# Fitting a minibinder to a polar face of an actinomycete regulator

The site posed a problem of mixed chemistry. A helix rich in threonines offered small hydroxyl and methyl groups, while tyrosines and flexible, positively charged arginines lay around it. A binder had to cover the nonpolar patches while making up for any water it displaced from the polar groups.

The target was a predicted transcriptional regulator from Actinomycetes, possibly a single domain of it: MPRLGPLEAAIMDVLWSSDGPLTVREVIDRMHGRRALAYTTVMTVLTNLYRKDMVEREPAGRAYRYRPSVSREEAAAASLREVLDASSDPRSVLMHFAETASDEESTILRDGLARRSQQP

The starting design was an 88-residue minibinder: SGEDYDPFLHFLDEEGQDEGLRQFVRQARRVIKKHPKYAKVGKELIRMANAPNLSEKQLKELGERAMAFFGELNDDPDFSFEDVEADD

Here is the predicted structure of the unmutated complex.
């Protein structure tokens, strides 16, 4: 999953916070407290998110309604993966993260690694 | 159901055709001012949007080309919608 730009992330947050799929107008209305956005800008971003498989869409009268195709957690994990892939020294990044992990984080990591290593 | 769905036509229906086309033209002008390499395509779209008595067929073609144009802009690493949003 590609890294989200600031506007893409804001639109995904609106969609994740919604109980159901939203039209372009409904997305704009939920973002109204930030700054005025052109309809065509939000429409284009949603179309590109659809092309990236980040959202699904369905007909709603003469328009589309959009909903997330990935969870917040899946998108966050993908972003973390991209940080590692962009690092010049991912081994050191992982080692440092592990050395500074809290006890709770260490337990979660050990459990996740144990589940992965039990896969044939 | 014989009705085609088109996000651009829907936008024009909601805003009113004249106001929607004016918003599109303003956005296109800002794009080509900031990014002259798009001037040829942007000016053609502006000319199409400013044509008198646009038929529904002509509006559908404008919409298809506008969406392709904005898709190309979104793929350009040197382009940002935030740089061209209106600031009044």
């Amino acid at each position: 999953m590609p890294r989200l730009g600031p506007l893409e992330a804001a639109i995904m947050d609106v969609l994740w916070s919604s109980d159901g799929p939203l039209t372009v107008r409904e997305v704009i209305d939920r973002m109204h407290g930030r700054r005025a956005l052109a309809y065509t800008t939000v429409m284009t971003v949603l179309t590109n998110l659809y092309r990236k498989d980040m959202v699904e869409r369905e007909p709603a009268g003469r328009a589309y309604r959009y909903r997330p195709s990935v969870s917040r957690e899946e998108a966050a994990a993908a972003s973390l993966r991209e940080v590692l892939d962009a690092s010049s020294d991912p081994r050191s990044v992982l080692m440092h993260f592990a050395e500074t992990a809290s006890d709770e984080e260490s337990t979660i990591l050990r459990d996740g690694l144990a589940r992965r290593s039990q896969q044939p | 159901s014989g009705e085609d769905y088109d996000p651009f036509l829907h936008f024009l229906d909601e805003e009113g055709q004249d106001e929607g086309l004016r918003q599109f033209v303003r956005q296109a002008r800002r794009v080509i001012k900031k990014h002259p390499k798009y001037a040829k395509v942007g000016k053609e779209l502006i000319r199409m949007a400013n044509a008198p008595n646009l038929s529904e067929k002509q509006l559908k073609e404008l919409g298809e080309r506008a969406m392709a144009f904005f898709g190309e802009l979104n793929d350009d690493p040197d382009f940002s919608f935030e740089d061209v949003e209106a600031d009044d």

All structures were modelled, and every effect on binding was a computational judgment of the interface, with nothing measured. Each candidate was built on the running best and ranked against it.

## 1. E85D

E85D shortened an acidic side chain in binder helix 5. The glutamate had rested against target L37 and hydrogen-bonded to T41 and the backbone of A38. In terms of binding the target, the edit was predicted to make the binder far superior to the starting design.

The aspartate kept these contacts and also fitted against target A38. With one less methylene, it probably held the same polar partners with less flexibility to give up. E85D was carried forward.

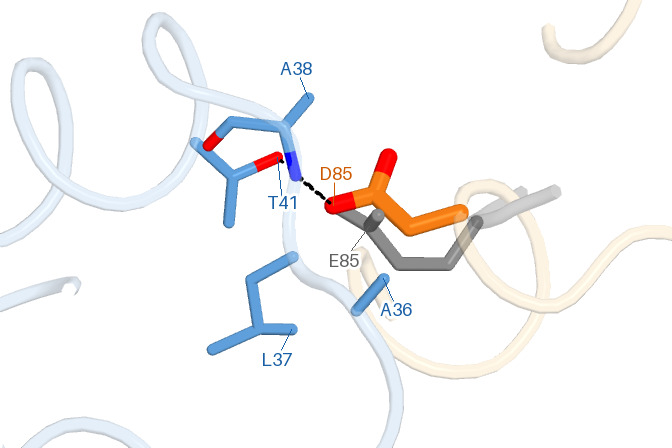
E85D beside target A36, L37, A38 and T41, with the old side chain in gray, the new one in orange and target residues in blue. Each close-up shows one of several predicted models, with close polar atoms joined by dashes; the discussion ignores those that don't recur across predictions.

## 2. F70L

F70L replaced a ring in binder helix 4 that had lain against target T40 and T44. Checked in silico, it looked like an upgrade in predicted binding.

The leucine touched only target T44, so added contact did not explain the gain. A smaller aliphatic group may have sat more comfortably against the threonine-rich helix. F70L joined the running best.

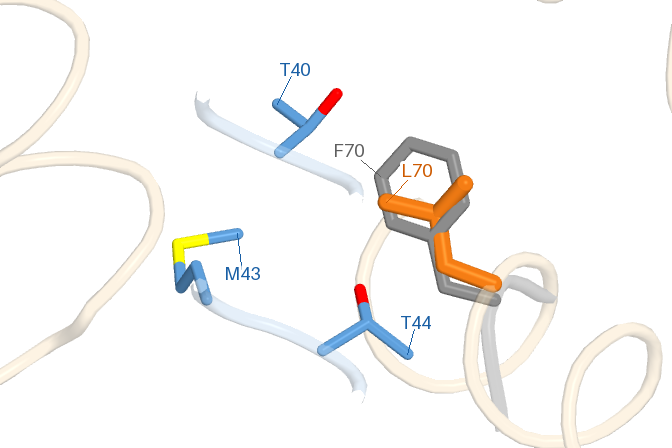
F70L with target T40, M43 and T44.

## 3. G71S

G71S added a hydroxyl-bearing side chain in binder helix 4, where glycine had only grazed target T44 and N48. This candidate was expected to bind about as tightly as the running best.

The serine hydrogen-bonded to target N48. Elsewhere, binder E14 met target Y39, and binder E82 traded a salt bridge with target R34 for contact with R35. The new hydrogen bond perhaps only repaid the cost of displacing water. The edit was not kept.

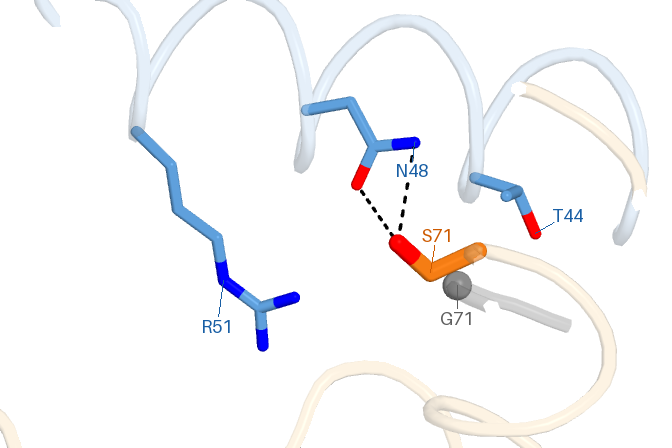
G71S with target T44, N48 and R51.

## 4. H10D

H10D was evaluated in binder helix 1, where histidine had contacted target R62 and A63 and hydrogen-bonded to the R62 backbone. The result was predicted to be about as tight a binder as the running best.

The aspartate retained only target A63, and binder E14 went from hydrogen-bonding with target Y39 to simply touching it. A negative charge near the arginine may have offset the lost contacts. Histidine stayed.

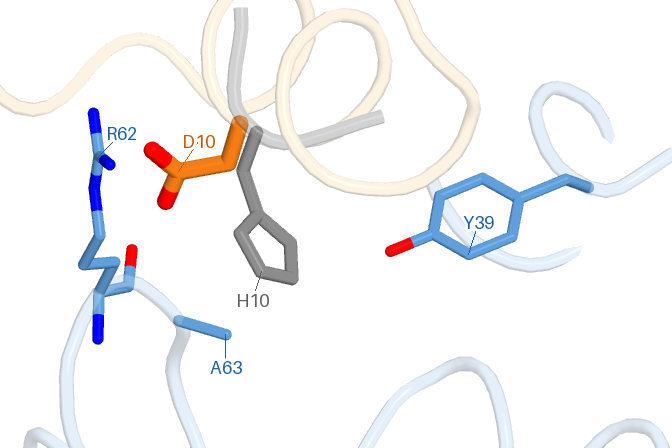
H10D with target Y39, R62 and A63.

## 5. F11V

F11V removed a ring in binder helix 1 that had covered target Y39 and T40. In this candidate, the modelled association was far weaker than in the running best.

The valine touched target Y39 and M43 but missed T40. Binder E14 gained contact with target Y39, while binder N74 lost target N48. A short, β-branched residue probably could not fill the ring's space, and it also suits a helix less well. The edit was dropped.

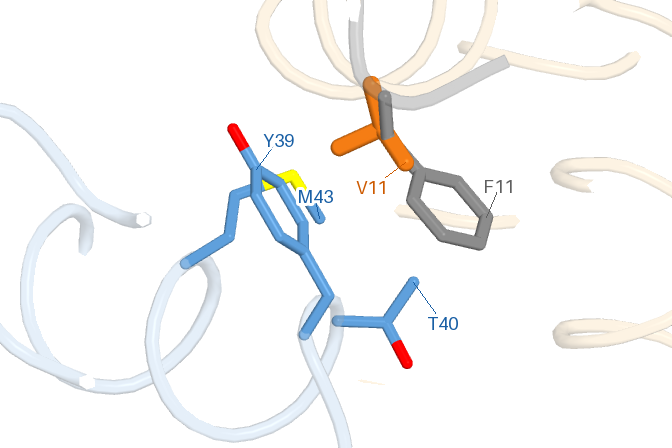
F11V with target Y39, T40 and M43.

## 6. A86D

A86D put a charge in binder helix 5, where alanine had just brushed target R35. On computational inspection, it looked like a wash.

The aspartate made only glancing contact with target A36 and formed no salt bridge with R35, suggesting that it stayed mostly in solvent. The running best was unchanged.

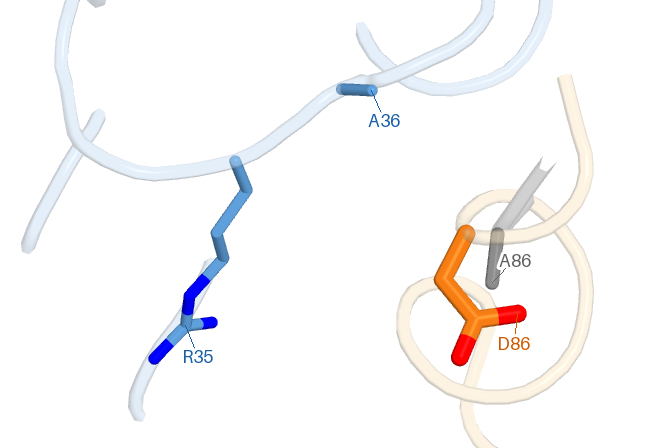
A86D with target R35 and A36.

## 7. D13E + Q27S + N74I

These edits spanned binder helices 1, 2 and 4. D13 had formed a salt bridge with target R62, Q27 had hydrogen-bonded to target T40 and T41, and N74 had leaned on target N48. The candidate was expected to bind far more weakly than the running best.

The binder could not be placed reliably on the target, so no new contacts could be read. Serine may have been too short to reach the threonines, or isoleucine awkward beside a polar amide, but the effects were not separable. None was kept.

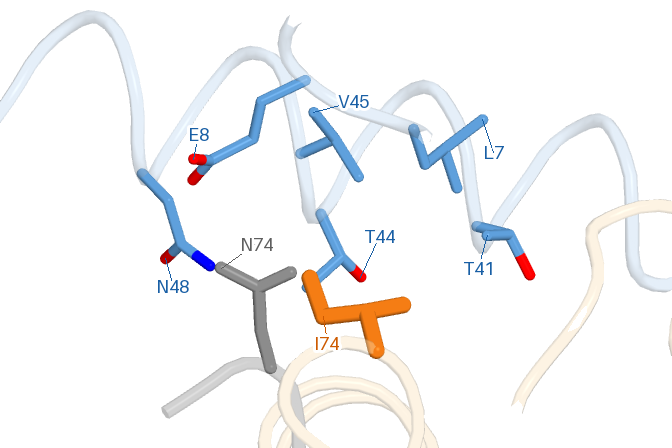
N74I with target L7, E8, T41, T44, V45 and N48.

## 8. D13W

D13W placed a large aromatic group in binder helix 1, replacing the aspartate paired with target R62. The resulting binder was computed to hold the target about as tightly as the running best.

The tryptophan lay against target R62, and binder E82 lost its salt bridge with target R34. Contact between ring and arginine may have replaced the charge pair, or that pair may have contributed little. The edit was not adopted.

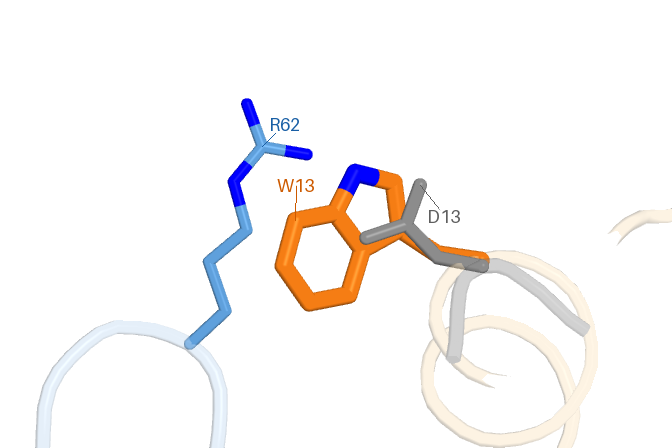
D13W with target R62.

## 9. P7D + H10E + E82P

This candidate added acids to binder helix 1 and a proline to helix 5. P7 had touched target M43, H10 had engaged target R62 and A63, and E82 had paired with target R34. Its predicted hold on the target was far weaker than that of the running best.

No trustworthy arrangement of the complex emerged. A charge beside the nonpolar methionine and a proline straining helix 5 were both plausible causes, neither tested alone. The set was discarded.

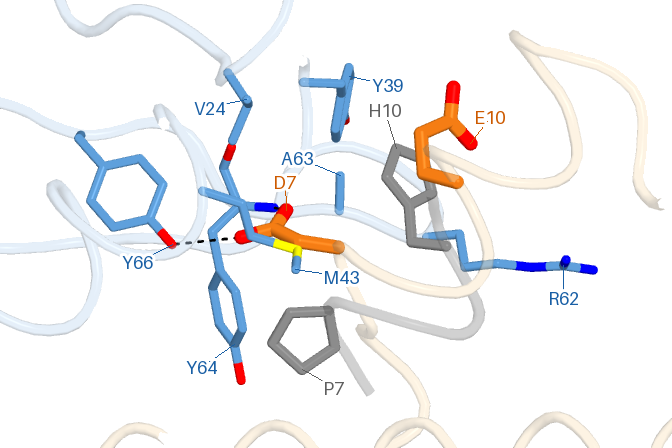
P7D + H10E with target V24, Y39, M43, R62, A63, Y64 and Y66.

## 10. H10W + F11T + D13Q

All three edits lay in binder helix 1, where H10 had met target R62 and A63, F11 had covered target Y39 and T40, and D13 had paired with target R62. For predicted binding, they made the candidate far inferior to the running best.

The tryptophan spread across target G61 through Y64, the threonine kept only Y39, and the glutamine scarcely reached R62. Binder E14 and E15 gained contact with target Y39, while binder Y5 lost target R62. Losing the F11 ring was a likely cause, given F11V, though it was not isolated here. The edits were dropped.

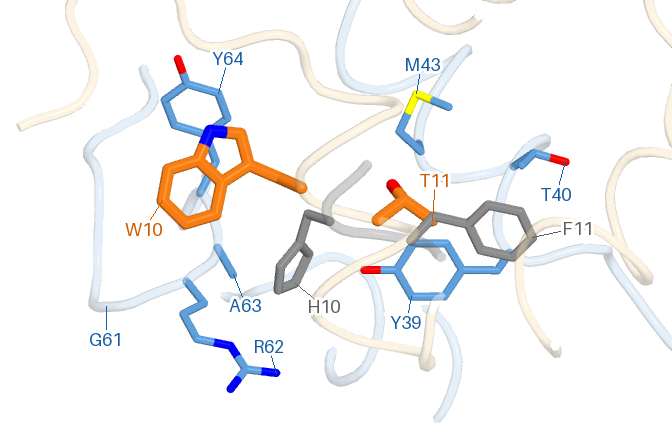
H10W + F11T with target Y39, T40, M43, G61, R62, A63 and Y64.

## 11. D85P

D85P replaced the aspartate in binder helix 5 that had fitted against target L37 and A38 and hydrogen-bonded to T41 and the A38 backbone. Checked in silico, it looked like a downgrade in predicted binding.

The proline only skimmed target A36. Binder A86 gained contact and a backbone-to-backbone hydrogen bond with that residue. Binder E14 met target Y39 but lost its R25 salt bridge, and binder Y5 lost target R62. The new contacts apparently could not make up for the missing carboxylate. Aspartate stayed.

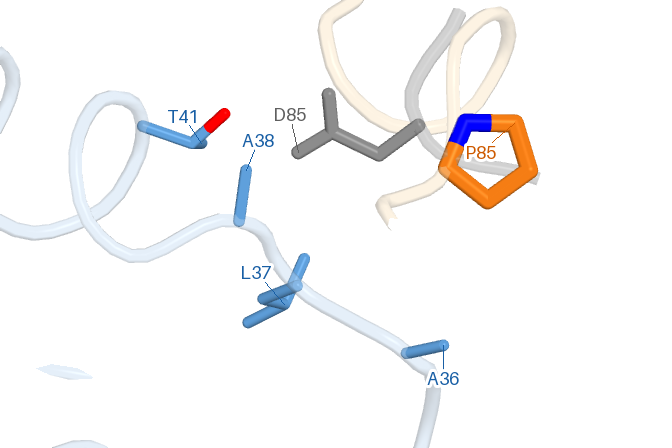
D85P with target A36, L37, A38 and T41.

## 12. F8V

F8V shrank a residue in binder helix 1 that had made only marginal contact with target T40 and M43. One would have expected this candidate, from its model, to bind far more weakly than the running best.

The valine still grazed target M43, and binder E14 lost its hydrogen bond to target Y39. These small changes did not explain so large a loss. The ring may have supported the binder's own fold and positioned helix 1. Phenylalanine was retained.

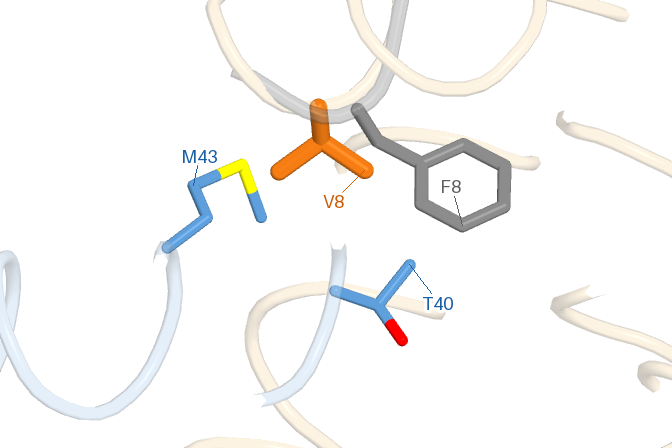
F8V with target T40 and M43.

## 13. H10Y + E15V + D85L

These edits made binder helices 1 and 5 less polar. H10 had engaged target R62 and A63, E15 had paired with target R25, and D85 had held target L37, A38 and T41. The result was predicted to be a far looser binder than the running best.

Its position on the target was too uncertain to interpret. Leucine could not supply the hydrogen bonds of the D85 side chain, a plausible liability after D85P, but the other edits may have contributed. None was carried forward.

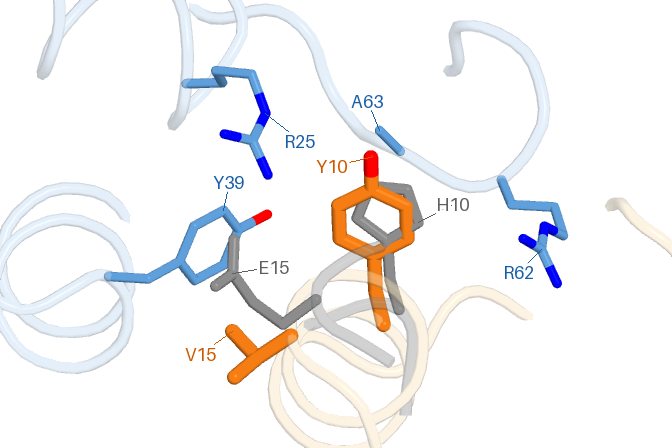
H10Y + E15V with target R25, Y39, R62 and A63.

## 14. Y5L + D6L + G71L

This candidate introduced leucines in binder helices 1 and 4. Y5 had lain against target R62, A63 and Y64, D6 had lacked a consistent target partner, and G71 had hardly reached target T44 and N48. The modelled association was stronger than in the running best.

Binder L5 made no lasting target contact, but L6 settled against target Y64, as did binder P7 and H10. Binder L71 spanned target T44, T47, N48 and R51. Binder N74 lost target N48, and the salt bridge from binder E82 moved from target R34 to R35. Better coverage of the tyrosine and the central helix probably helped, though no single edit could be credited. All three were carried forward.

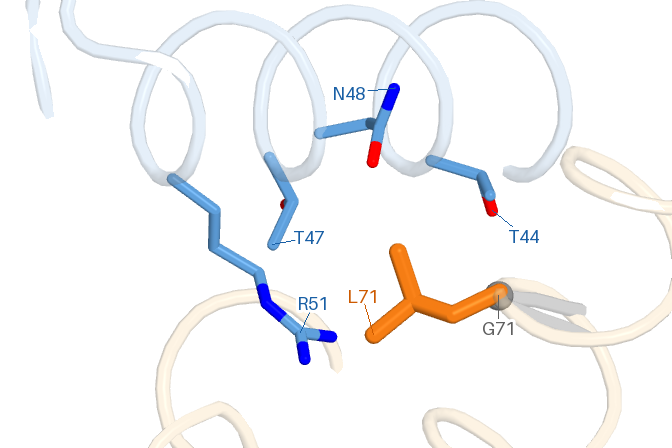
G71L with target T44, T47, N48 and R51.

## 15. D4Y

D4Y replaced a binder loop aspartate that had formed a salt bridge with target R51. In terms of predicted binding, it left the candidate on par with the running best.

The tyrosine rested on target T47 and R51, and binder E82 switched its salt bridge from target R35 back to R34. Surface contact seemingly substituted for charge pairing at no net gain. The edit was not kept.

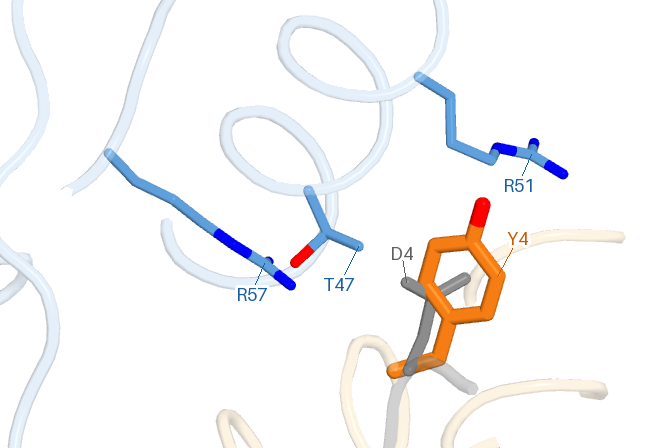
D4Y with target T47, R51 and R57.

## 16. F11L

F11L put an aliphatic side chain in binder helix 1 in place of the ring over target Y39 and T40. The computed result looked like a step down in binding.

The leucine kept target Y39 but lost T40. Binder L71 also lost target T44, and binder E82 its salt bridge with target R35. Since leucine suits helices well, the ring's reach and flat shape probably mattered beyond any helix preference. Phenylalanine stayed.

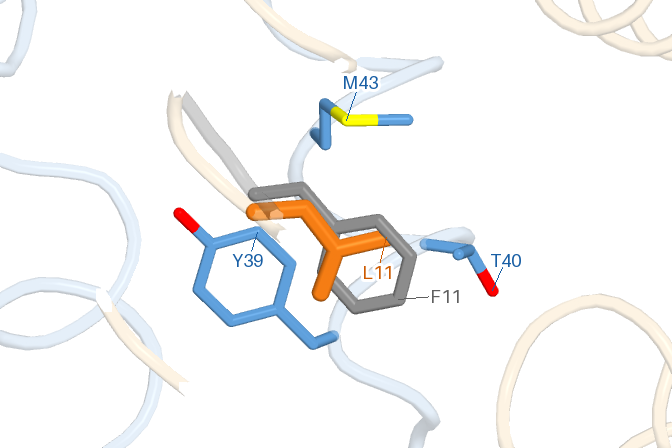
F11L with target Y39, T40 and M43.

## 17. D13E + Q27L + L71Q

These edits fell in binder helices 1, 2 and 4. D13 had paired with target R62, Q27 had hydrogen-bonded to target T40 and T41, and L71 had covered target T44, T47, N48 and R51. The candidate was expected to bind about as tightly as the running best.

The glutamate touched target R62 without a salt bridge, the leucine only brushed T40, and the glutamine kept N48 and R51. Binder D4 gained a salt bridge with target R57, binder E82 lost its own with target R35, and binder D85 lost contact with target L37. Neither the Q27 hydrogen bonds nor leucine at 71 appeared indispensable, although opposing effects could have cancelled. The set was not adopted.

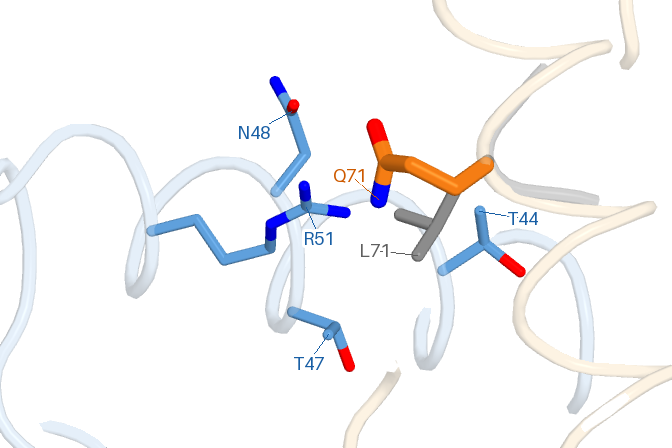
L71Q with target T44, T47, N48 and R51.

## 18. D13E

D13E was evaluated alone, lengthening the acid in binder helix 1 that had paired with target R62. The result was predicted to be about as tight a binder as the running best.

The glutamate touched target R62 without the salt bridge, and binder E82 lost its charge pair with target R35. Together with D13W, this suggested a tolerant position. Aspartate was retained.

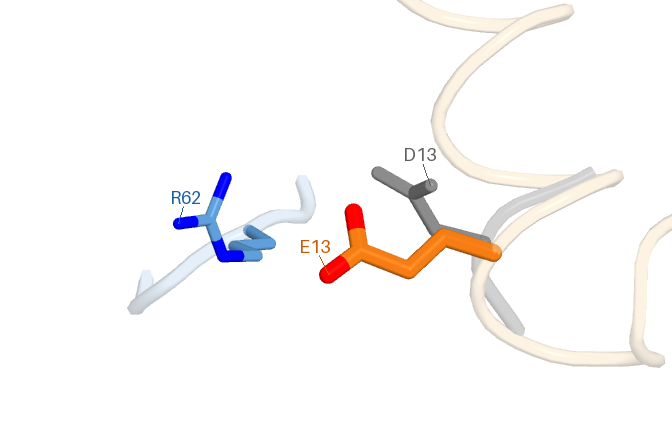
D13E with target R62.

## The resulting design

The best design overall was candidate 14, carrying Y5L + D6L + F70L + G71L + E85D. Its predicted binding ranked far above that of the start, and its interface was modelled with confidence.

Its sequence was: SGEDLLPFLHFLDEEGQDEGLRQFVRQARRVIKKHPKYAKVGKELIRMANAPNLSEKQLKELGERAMAFLLELNDDPDFSFEDVDADD

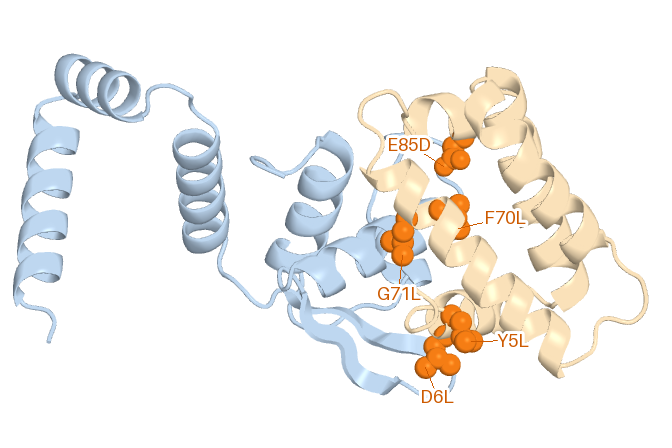
The whole final complex, with the target in pale blue, the binder in pale orange and side chains that differ from the start as orange spheres.

## What this target wanted from a binder

The predictions favored phenylalanine at binder position 11, across target Y39 and T40, and a short acid at 85, hydrogen-bonded to target T41 and the A38 backbone. They also preferred phenylalanine to valine at binder position 8, despite its slight contact, and leucine to phenylalanine at 70, against target T44. Leucines at binder positions 5, 6 and 71 were favored as a group, with new contacts at target Y64 and from T44 to R51.

The arginines at the rim were less selective. Binder positions 4 and 13 traded salt bridges for aromatic contact with little predicted change, and extra acids at 10 or 86 brought no gain. Binder P7, E15, M67, F81 and E82 also lined the interface but were never varied alone.

The predictions argued against shrinking the rings at binder positions 8 and 11 or removing the carboxylate at 85. Overall, they favored well-fitted nonpolar side chains beside a short polar anchor over added charge at the edge of the site.